# Mutating a nanobody against a chagasin domain protein

The target was proteinase inhibitor I42 chagasin domain-containing protein.

Target sequence: MSFYNDPEIPIKVILGQTFTISLESIPSTGYTWEANYDSTVIELLKPQRFVPNTSAVGGSGLELFDFQTKQHGKTQIKMKMQREWEETPKEVKIFEVHIE

Starting nanobody, numbered sequentially along the chain: QVQLVESGGGLVQPGGSLRLSCAASGFTSSIKSMAWFRQAPGKEREGVSWLFTNYDLTTYVDSVKDRFTISRHNANNTVYLQMNMLKPEDTAIYYCAASSGLIMNDRREHYAYWGQGTQVTVSS

Predicted structure:
Amino acid sequence: MSFYNDPEIPIKVILGQTFTISLESIPSTGYTWEANYDSTVIELLKPQRFVPNTSAVGGSGLELFDFQTKQHGKTQIKMKMQREWEETPKEVKIFEVHIE
Amino acid sequence: QVQLVESGGGLVQPGGSLRLSCAASGFTSSIKSMAWFRQAPGKEREGVSWLFTNYDLTTYVDSVKDRFTISRHNANNTVYLQMNMLKPEDTAIYYCAASSGLIMNDRREHYAYWGQGTQVTVSS
């Protein structure tokens, strides 16, 4: 139900709730987002979703990462935008997650 | 600066319908999400429905799912809330809210712009 895109805003959720990280990308450039997280605390739900931008040309859209909470506590989700064959990400966003 | 003005509230019998409108004006190109919140007497303000302005993505709180529909009309920067099968528990002041982020949650502090509200009363 809740959606977040700004790493300056802590994600505050109750154990058992899901939340979504929503990040823009242009997949035709080869750049996509990948999530790194502690799978003992949260789990990325599949399939990952993509919603095309309705008002822009050029193939941009919104990548949606749905997470299920598994334990109380604090954790981080590191989101990296990179091409599959490149080792250096173009962009990194680190989200703080507080599961109460 | 963004201004939001709600309209369309009123008195309706249980089972009836209303359509709320939220007209946005000012620097609206910065707005990435819009939402409807409501506040019943003696209760906390709660989120009701959300959309992103540039994506075909909408969400609803469970209590209104399948009864309420949020939509947007790009030509006049207006967001609508079609409310069907209204119940007495839907009685509240309904507020339009907007954010420059791609955020959908019930946290009031994450929404920078607010309308003044429109009263919806469901009573026989």

All structures and effects described here are predictions from a structural model, unverified by experiment.

## Around the target's Phe3

The mutation p.Leu57Tyr left the nanobody a weaker predicted binder than the starting design, the first running best. In CDR2, Leu57 lay against the target's Phe3 and Leu64. Tyrosine kept both, reached Val51 and hydrogen-bonded to Arg49, so extra contacts did not ensure a better result.

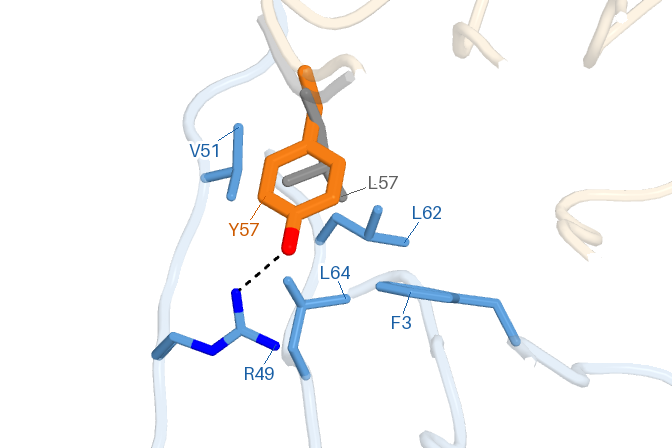
Position 57 in p.Leu57Tyr (old side chain gray, new orange) beside target Phe3, Arg49, Val51, Leu62 and Leu64 (blue). In every panel, a dashed line is a polar contact in that particular model; the text follows the consensus of the predictions, so the two can differ.

Carrying p.Met104Ile in CDR3, the modelled complex appeared less stable than the running best. Both residues rested on target Phe3 and hydrogen-bonded to it backbone to backbone. The contacts did not explain the loss, though methionine's flexible, unbranched chain may have fitted better.

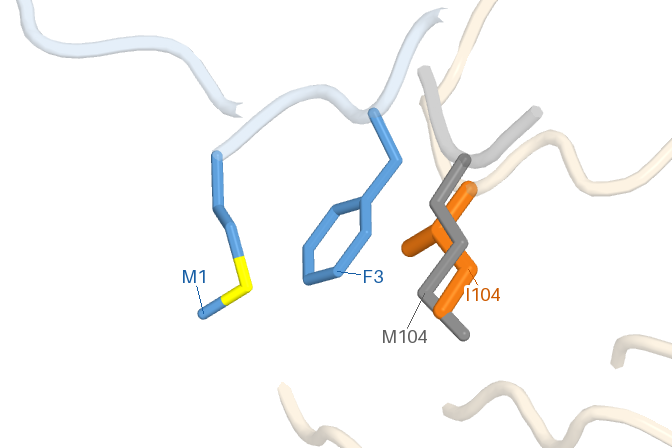
The p.Met104Ile site with target Met1 and Phe3.

## The CDR2 tip and the middle of CDR3

In mutant p.Tyr55Thr, predicted target binding was diminished. Tyr55 of CDR2 hydrogen-bonded to target Glu24 and covered Val51, Pro52, Asn53, Gly61 and Leu62. The shorter threonine retained only Val51 and Leu62. Elsewhere, binder Asp56 gained contact with target Thr54 and binder Leu102 with Leu62, while binder Leu57 left Leu64.

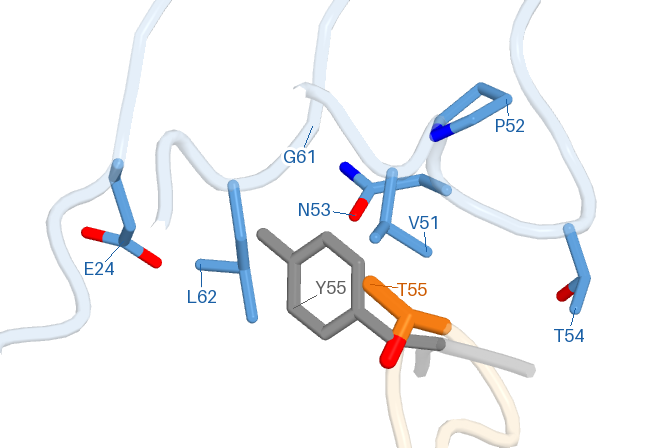
The p.Tyr55Thr site with target Glu24, Val51 to Thr54, Gly61 and Leu62.

As a variant of the running best, p.Tyr55Ile was predicted to be a much weaker binder. The model could not place it reliably on the target. Isoleucine offers neither a broad ring nor a hydroxyl for target Glu24, so hydrophobicity alone was apparently insufficient.

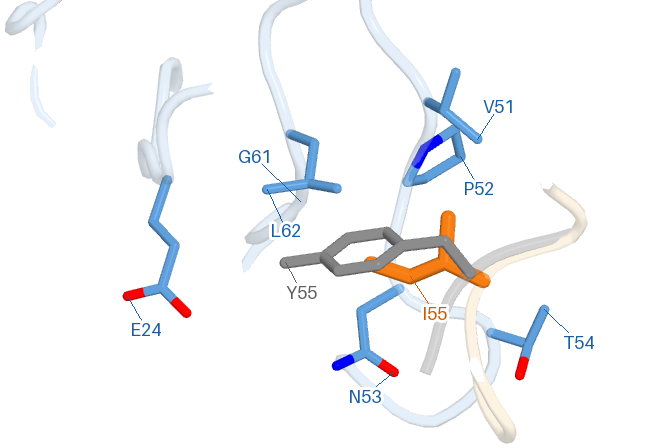
The p.Tyr55Ile site with target Glu24, Val51 to Thr54, Gly61 and Leu62.

Introducing p.Asn105Lys left the nanobody a far weaker predicted binder. Asn105 of CDR3 only grazed the target's Ser2, Phe3 and Tyr4, yet lysine gave no dependable docked structure. A long, charged chain may have been hard to accommodate beside this strand.

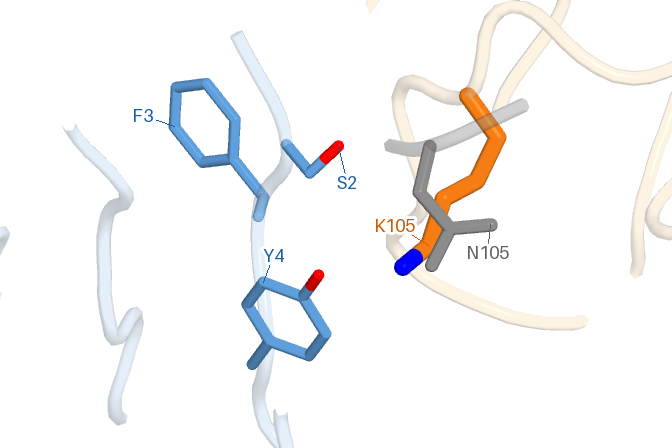
The p.Asn105Lys site with target Ser2, Phe3 and Tyr4.

With p.Tyr55His, the modelled complex appeared much less stable than the running best, and its arrangement was uncertain. Histidine is aromatic but shorter and more polar than tyrosine. It probably could not both cover the target surface around Pro52 and reach Glu24.

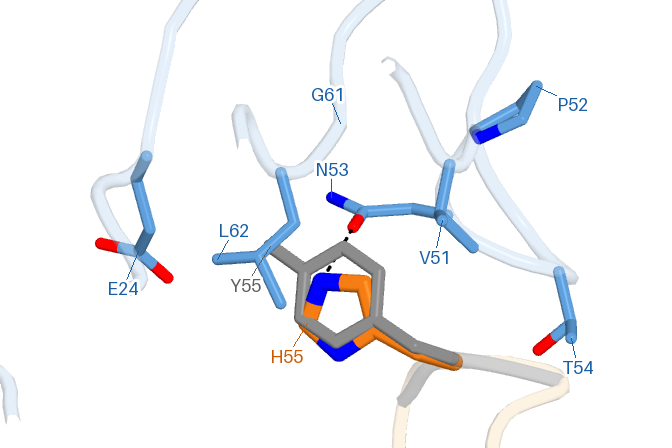
The p.Tyr55His site with target Glu24, Val51 to Thr54, Gly61 and Leu62.

For mutant p.Met104Leu, computed target binding fell sharply. No trustworthy complex emerged to show what became of methionine's contacts with target Phe3. Both branched replacements had now fared worse, suggesting that shape mattered here as well as hydrophobicity.

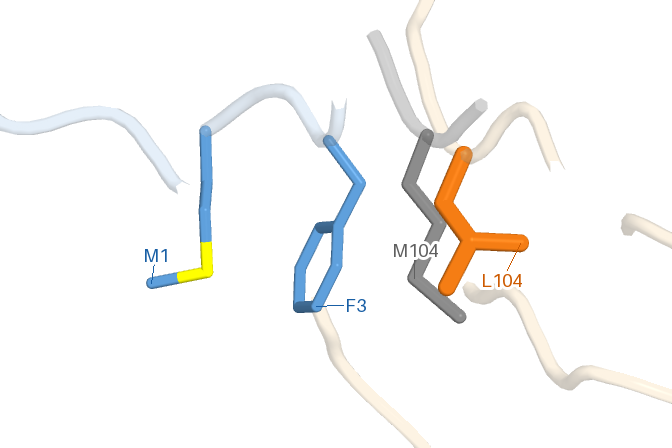
The p.Met104Leu site with target Met1 and Phe3.

## The nonpolar face of CDR2

Relative to the running best, p.Leu57Val was a stronger predicted binder and was carried forward. Valine stayed on target Phe3 but exchanged Leu64 for Val51, while binder Tyr55 settled against target Glu24. Since tyrosine had also reached Val51, the benefit more likely came from valine's compactness than from that contact alone.

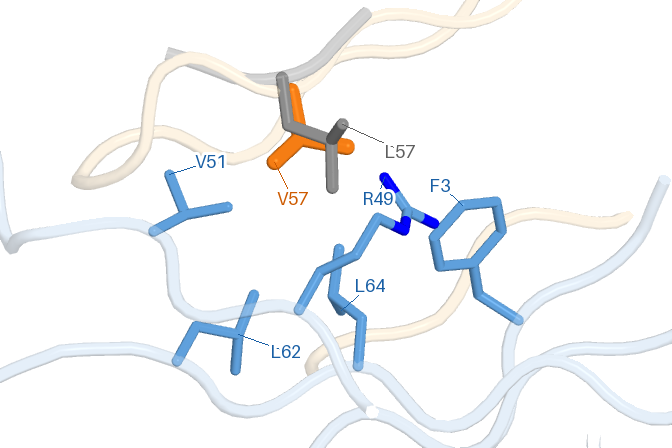
The p.Leu57Val site with target Phe3, Arg49, Val51, Leu62 and Leu64.

Adding p.Phe52Leu left the nanobody a much weaker binder in the model. Phe52 pressed against target Phe3 and Leu62, whereas leucine merely brushed Leu62. Binder Tyr55 also lost its packing against target Glu24. The phenyl ring seemed necessary to span this hydrophobic patch.

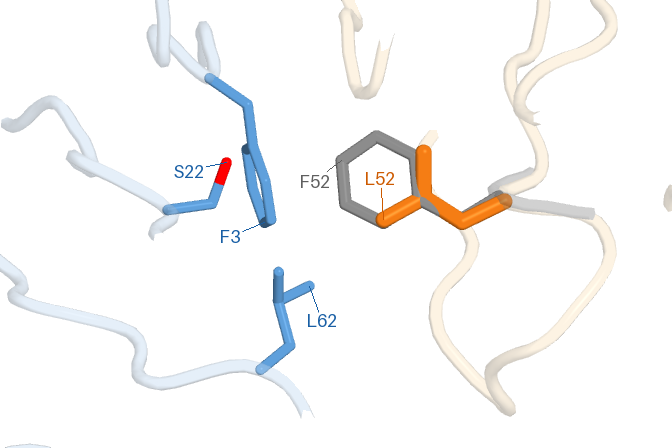
The p.Phe52Leu site with target Phe3, Ser22 and Leu62.

## CDR3 along the target's N-terminal segment

Carrying p.Gly101Leu, the predicted complex appeared more stable than the running best, and the mutation was kept. Glycine had skimmed target Asn5, and leucine only lightly touched Asp6 and Ile9. Binder Ile103 gained contact with target Ile9, but binder Tyr55 lost packing on Glu24 and Val51, and binder Leu102 lost its backbone hydrogen bond to Ser22. These mixed changes did not explain the gain; replacing a flexible glycine may have steadied the loop.

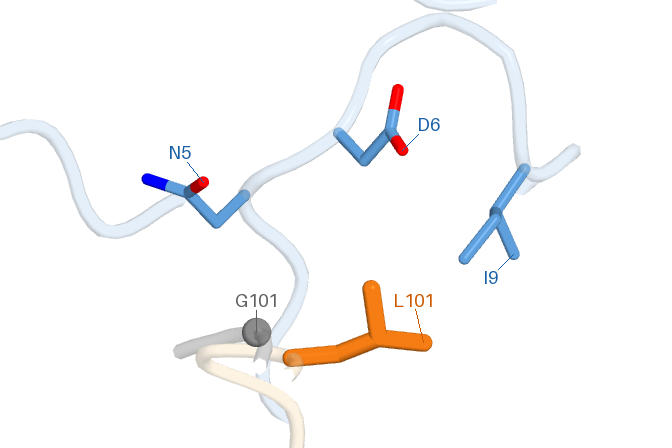
The p.Gly101Leu site with target Asn5, Asp6 and Ile9.

In mutant p.Asn105Thr, predicted target binding was enhanced, making it the new running best. Where asparagine had hardly met target Ser2 and Tyr4, threonine sat against Tyr4. Its short branch and methyl group plausibly suited the aromatic surface better than an amide or the charged lysine tried earlier.

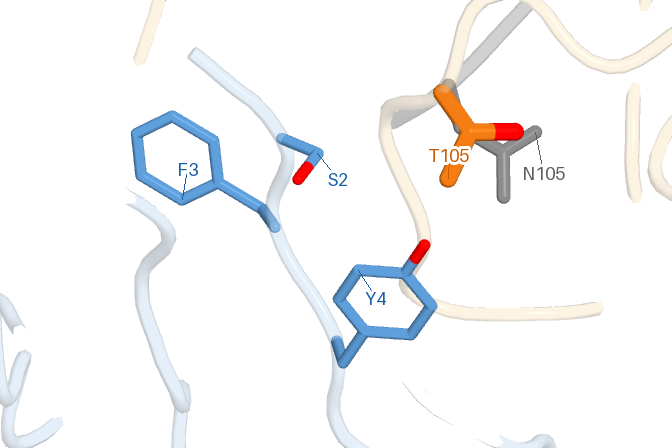
The p.Asn105Thr site with target Ser2, Phe3 and Tyr4.

Built on that running best, p.Ile103Tyr was expected to be a far weaker binder. Ile103 lay on target Tyr4, and the larger tyrosine added Phe3 and Ile9. However, binder Thr105 lost Tyr4, and binder Leu102 traded target Leu62 for Glu24. The ring may have gained its contacts by displacing its neighbours.

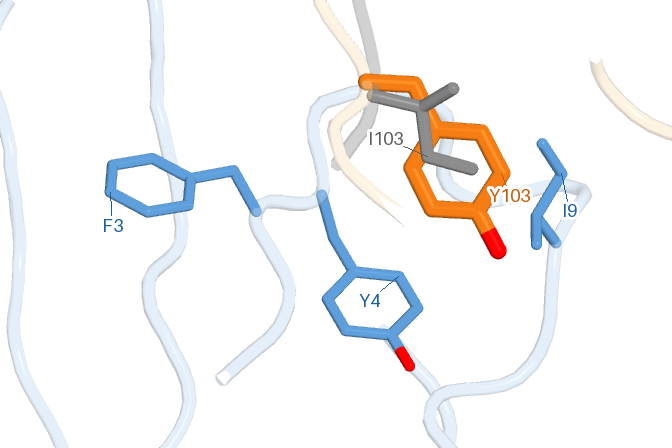
The p.Ile103Tyr site with target Phe3, Tyr4 and Ile9.

The mutation p.Leu102Arg left the nanobody a much weaker predicted binder. Leu102 lay against target Asn5 and Leu62. Arginine kept Leu62, lost Asn5 and formed a salt bridge with Glu24. The ion pair may not have repaid the cost of drawing a charge out of water beside a nonpolar patch.

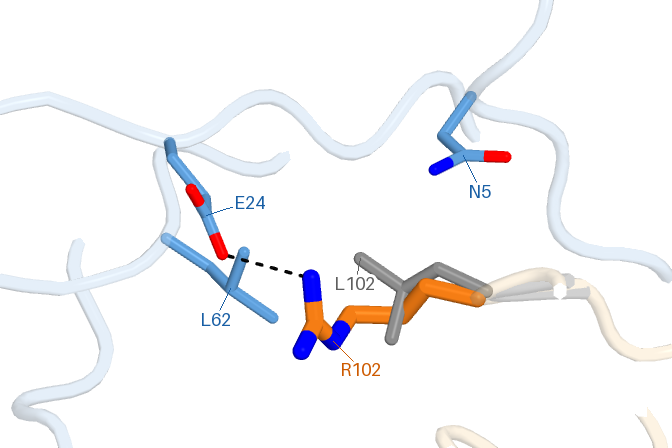
The p.Leu102Arg site with target Asn5, Glu24 and Leu62.

## The core and rim of the interface

With p.Phe52Arg in CDR2, the computed complex appeared far less stable than the running best, and no convincing binding arrangement was found. Target Phe3 and Leu62 offered arginine no complementary charge. Together with the leucine mutant, this suggested a need for a large, nonpolar ring.

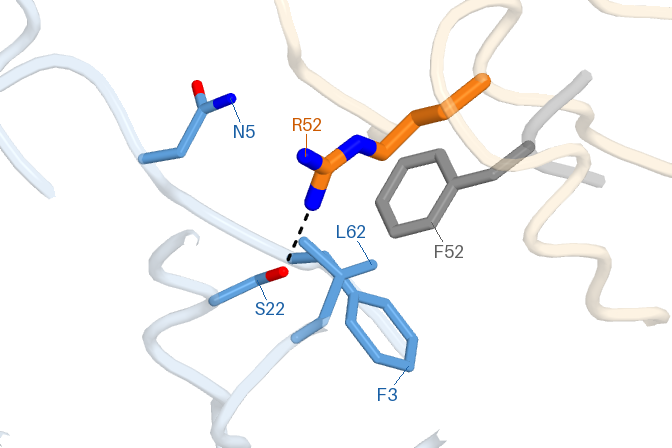
The p.Phe52Arg site with target Phe3, Asn5, Ser22 and Leu62.

In mutant p.Arg107Asp, predicted target binding was roughly preserved, and the running best stayed unchanged. Arg107 of CDR3 lay against target Lys12, placing positive charges close together. Aspartate removed that pairing but made no lasting contact. Lost packing may have offset the relief, or the site may have mattered little.

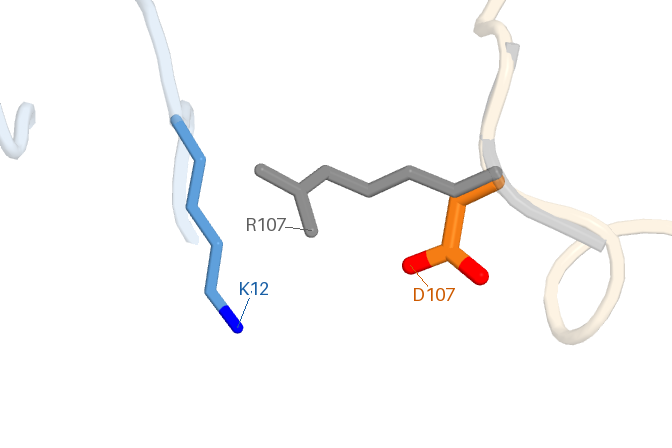
The p.Arg107Asp site with target Lys12.

As a variant of the running best, p.Leu101Arg was a far weaker predicted binder. Leucine's light touches gave way to a salt bridge with target Asp6 and packing on Ile9. Meanwhile, binder Leu102 exchanged target Leu62 for Glu24, and binder Thr105 lost Tyr4. The same shifts had accompanied p.Ile103Tyr, suggesting that bulky substitutions could disturb the seating of CDR3.

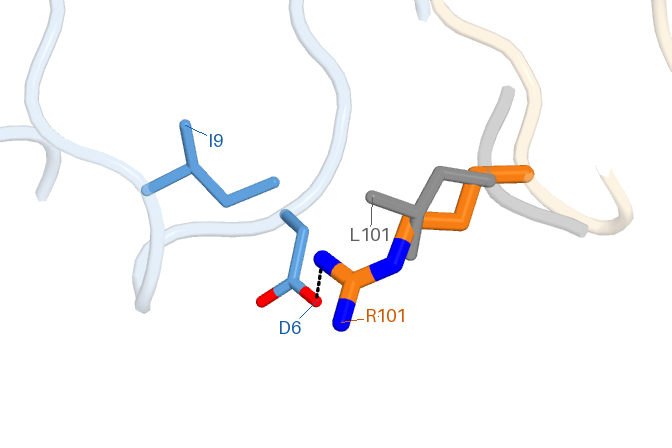
The p.Leu101Arg site with target Asp6 and Ile9.

Introducing p.Asp56Glu left the nanobody about as good a predicted binder, so it was not adopted. Asp56 of CDR2 only grazed target Val51 and Thr54, while the longer glutamate leaned on Thr54. The charge was unchanged, and the added contact seemed to contribute little.

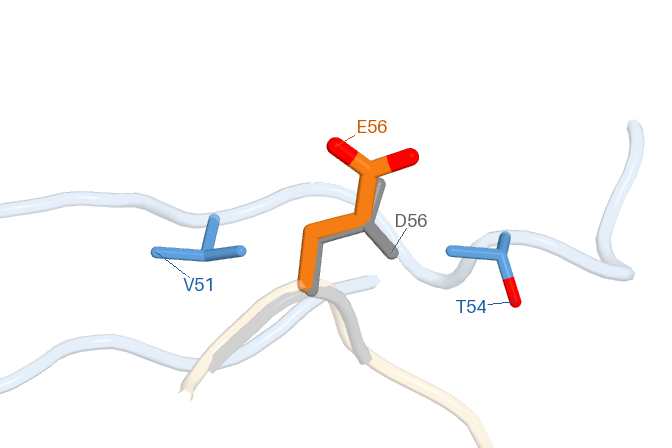
The p.Asp56Glu site with target Val51 and Thr54.

Carrying p.Leu101Phe, the modelled complex appeared less stable than the running best. The ring rested on target Asp6, which leucine had only brushed. Binder Tyr55 regained packing on target Glu24, and binder Leu102 formed backbone hydrogen bonds to Asn5 and Ser22 but lost Leu62. As with arginine, that lost nonpolar contact may have outweighed the new ones.

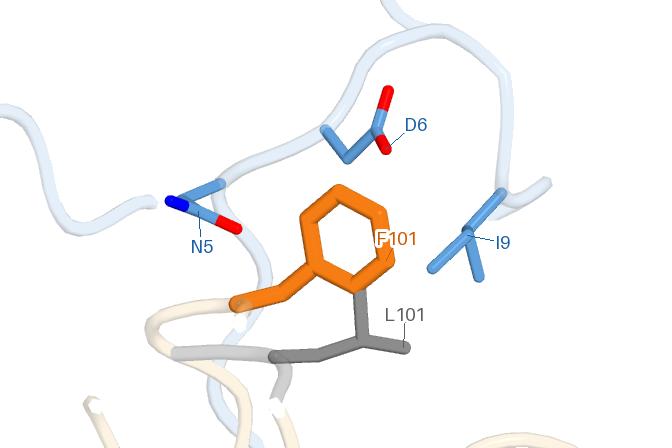
The p.Leu101Phe site with target Asn5, Asp6 and Ile9.

## What the target favored

The overall best design carried p.Leu57Val+p.Gly101Leu+p.Asn105Thr. It was predicted to bind far better than the starting nanobody, with a confidently modelled interface.

Final sequence: QVQLVESGGGLVQPGGSLRLSCAASGFTSSIKSMAWFRQAPGKEREGVSWLFTNYDVTTYVDSVKDRFTISRHNANNTVYLQMNMLKPEDTAIYYCAASSLLIMTDRREHYAYWGQGTQVTVSS

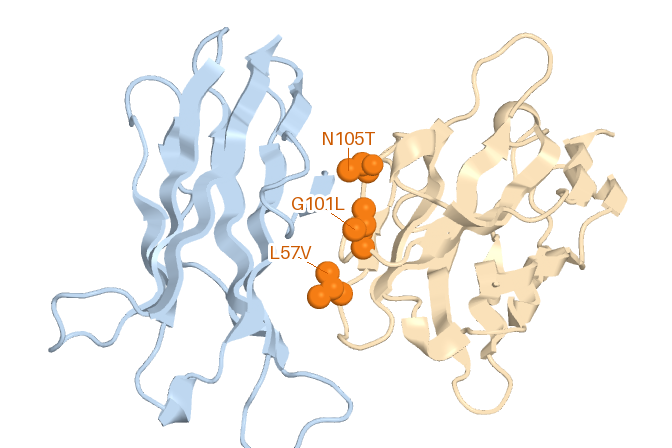
The whole final complex, with the target pale blue, the binder pale orange and the side chains that differ from the start as orange spheres.

The predictions favored enclosing the target's Phe3 with binder Phe52, Val57, Thr59 and Met104. Position 52 preferred an aromatic ring, 57 a small nonpolar side chain, and 104 an unbranched methionine, whose backbone also hydrogen-bonded to Phe3. Binder Tyr55 combined a broad ring with a hydrogen bond to target Glu24, and no tested replacement matched it. Binder Asn54 bonded to target Thr54 and binder His110 lay on Ile9, but neither these residues nor Thr59 were varied.

Along CDR3, the predictions favored moderately sized, uncharged side chains: leucine at 101, Leu102 against target Asn5 and Leu62, and Ile103 and Thr105 against target Tyr4. Binder positions 56 and 107 tolerated the single substitution tried at each.

They argued against positive charges at 52, 101, 102 and 105, even where a salt bridge formed, and against aromatic rings at 57, 101 and 103. On this target, the model tended to favor a close fit that kept neighbouring residues in place over additional contacts.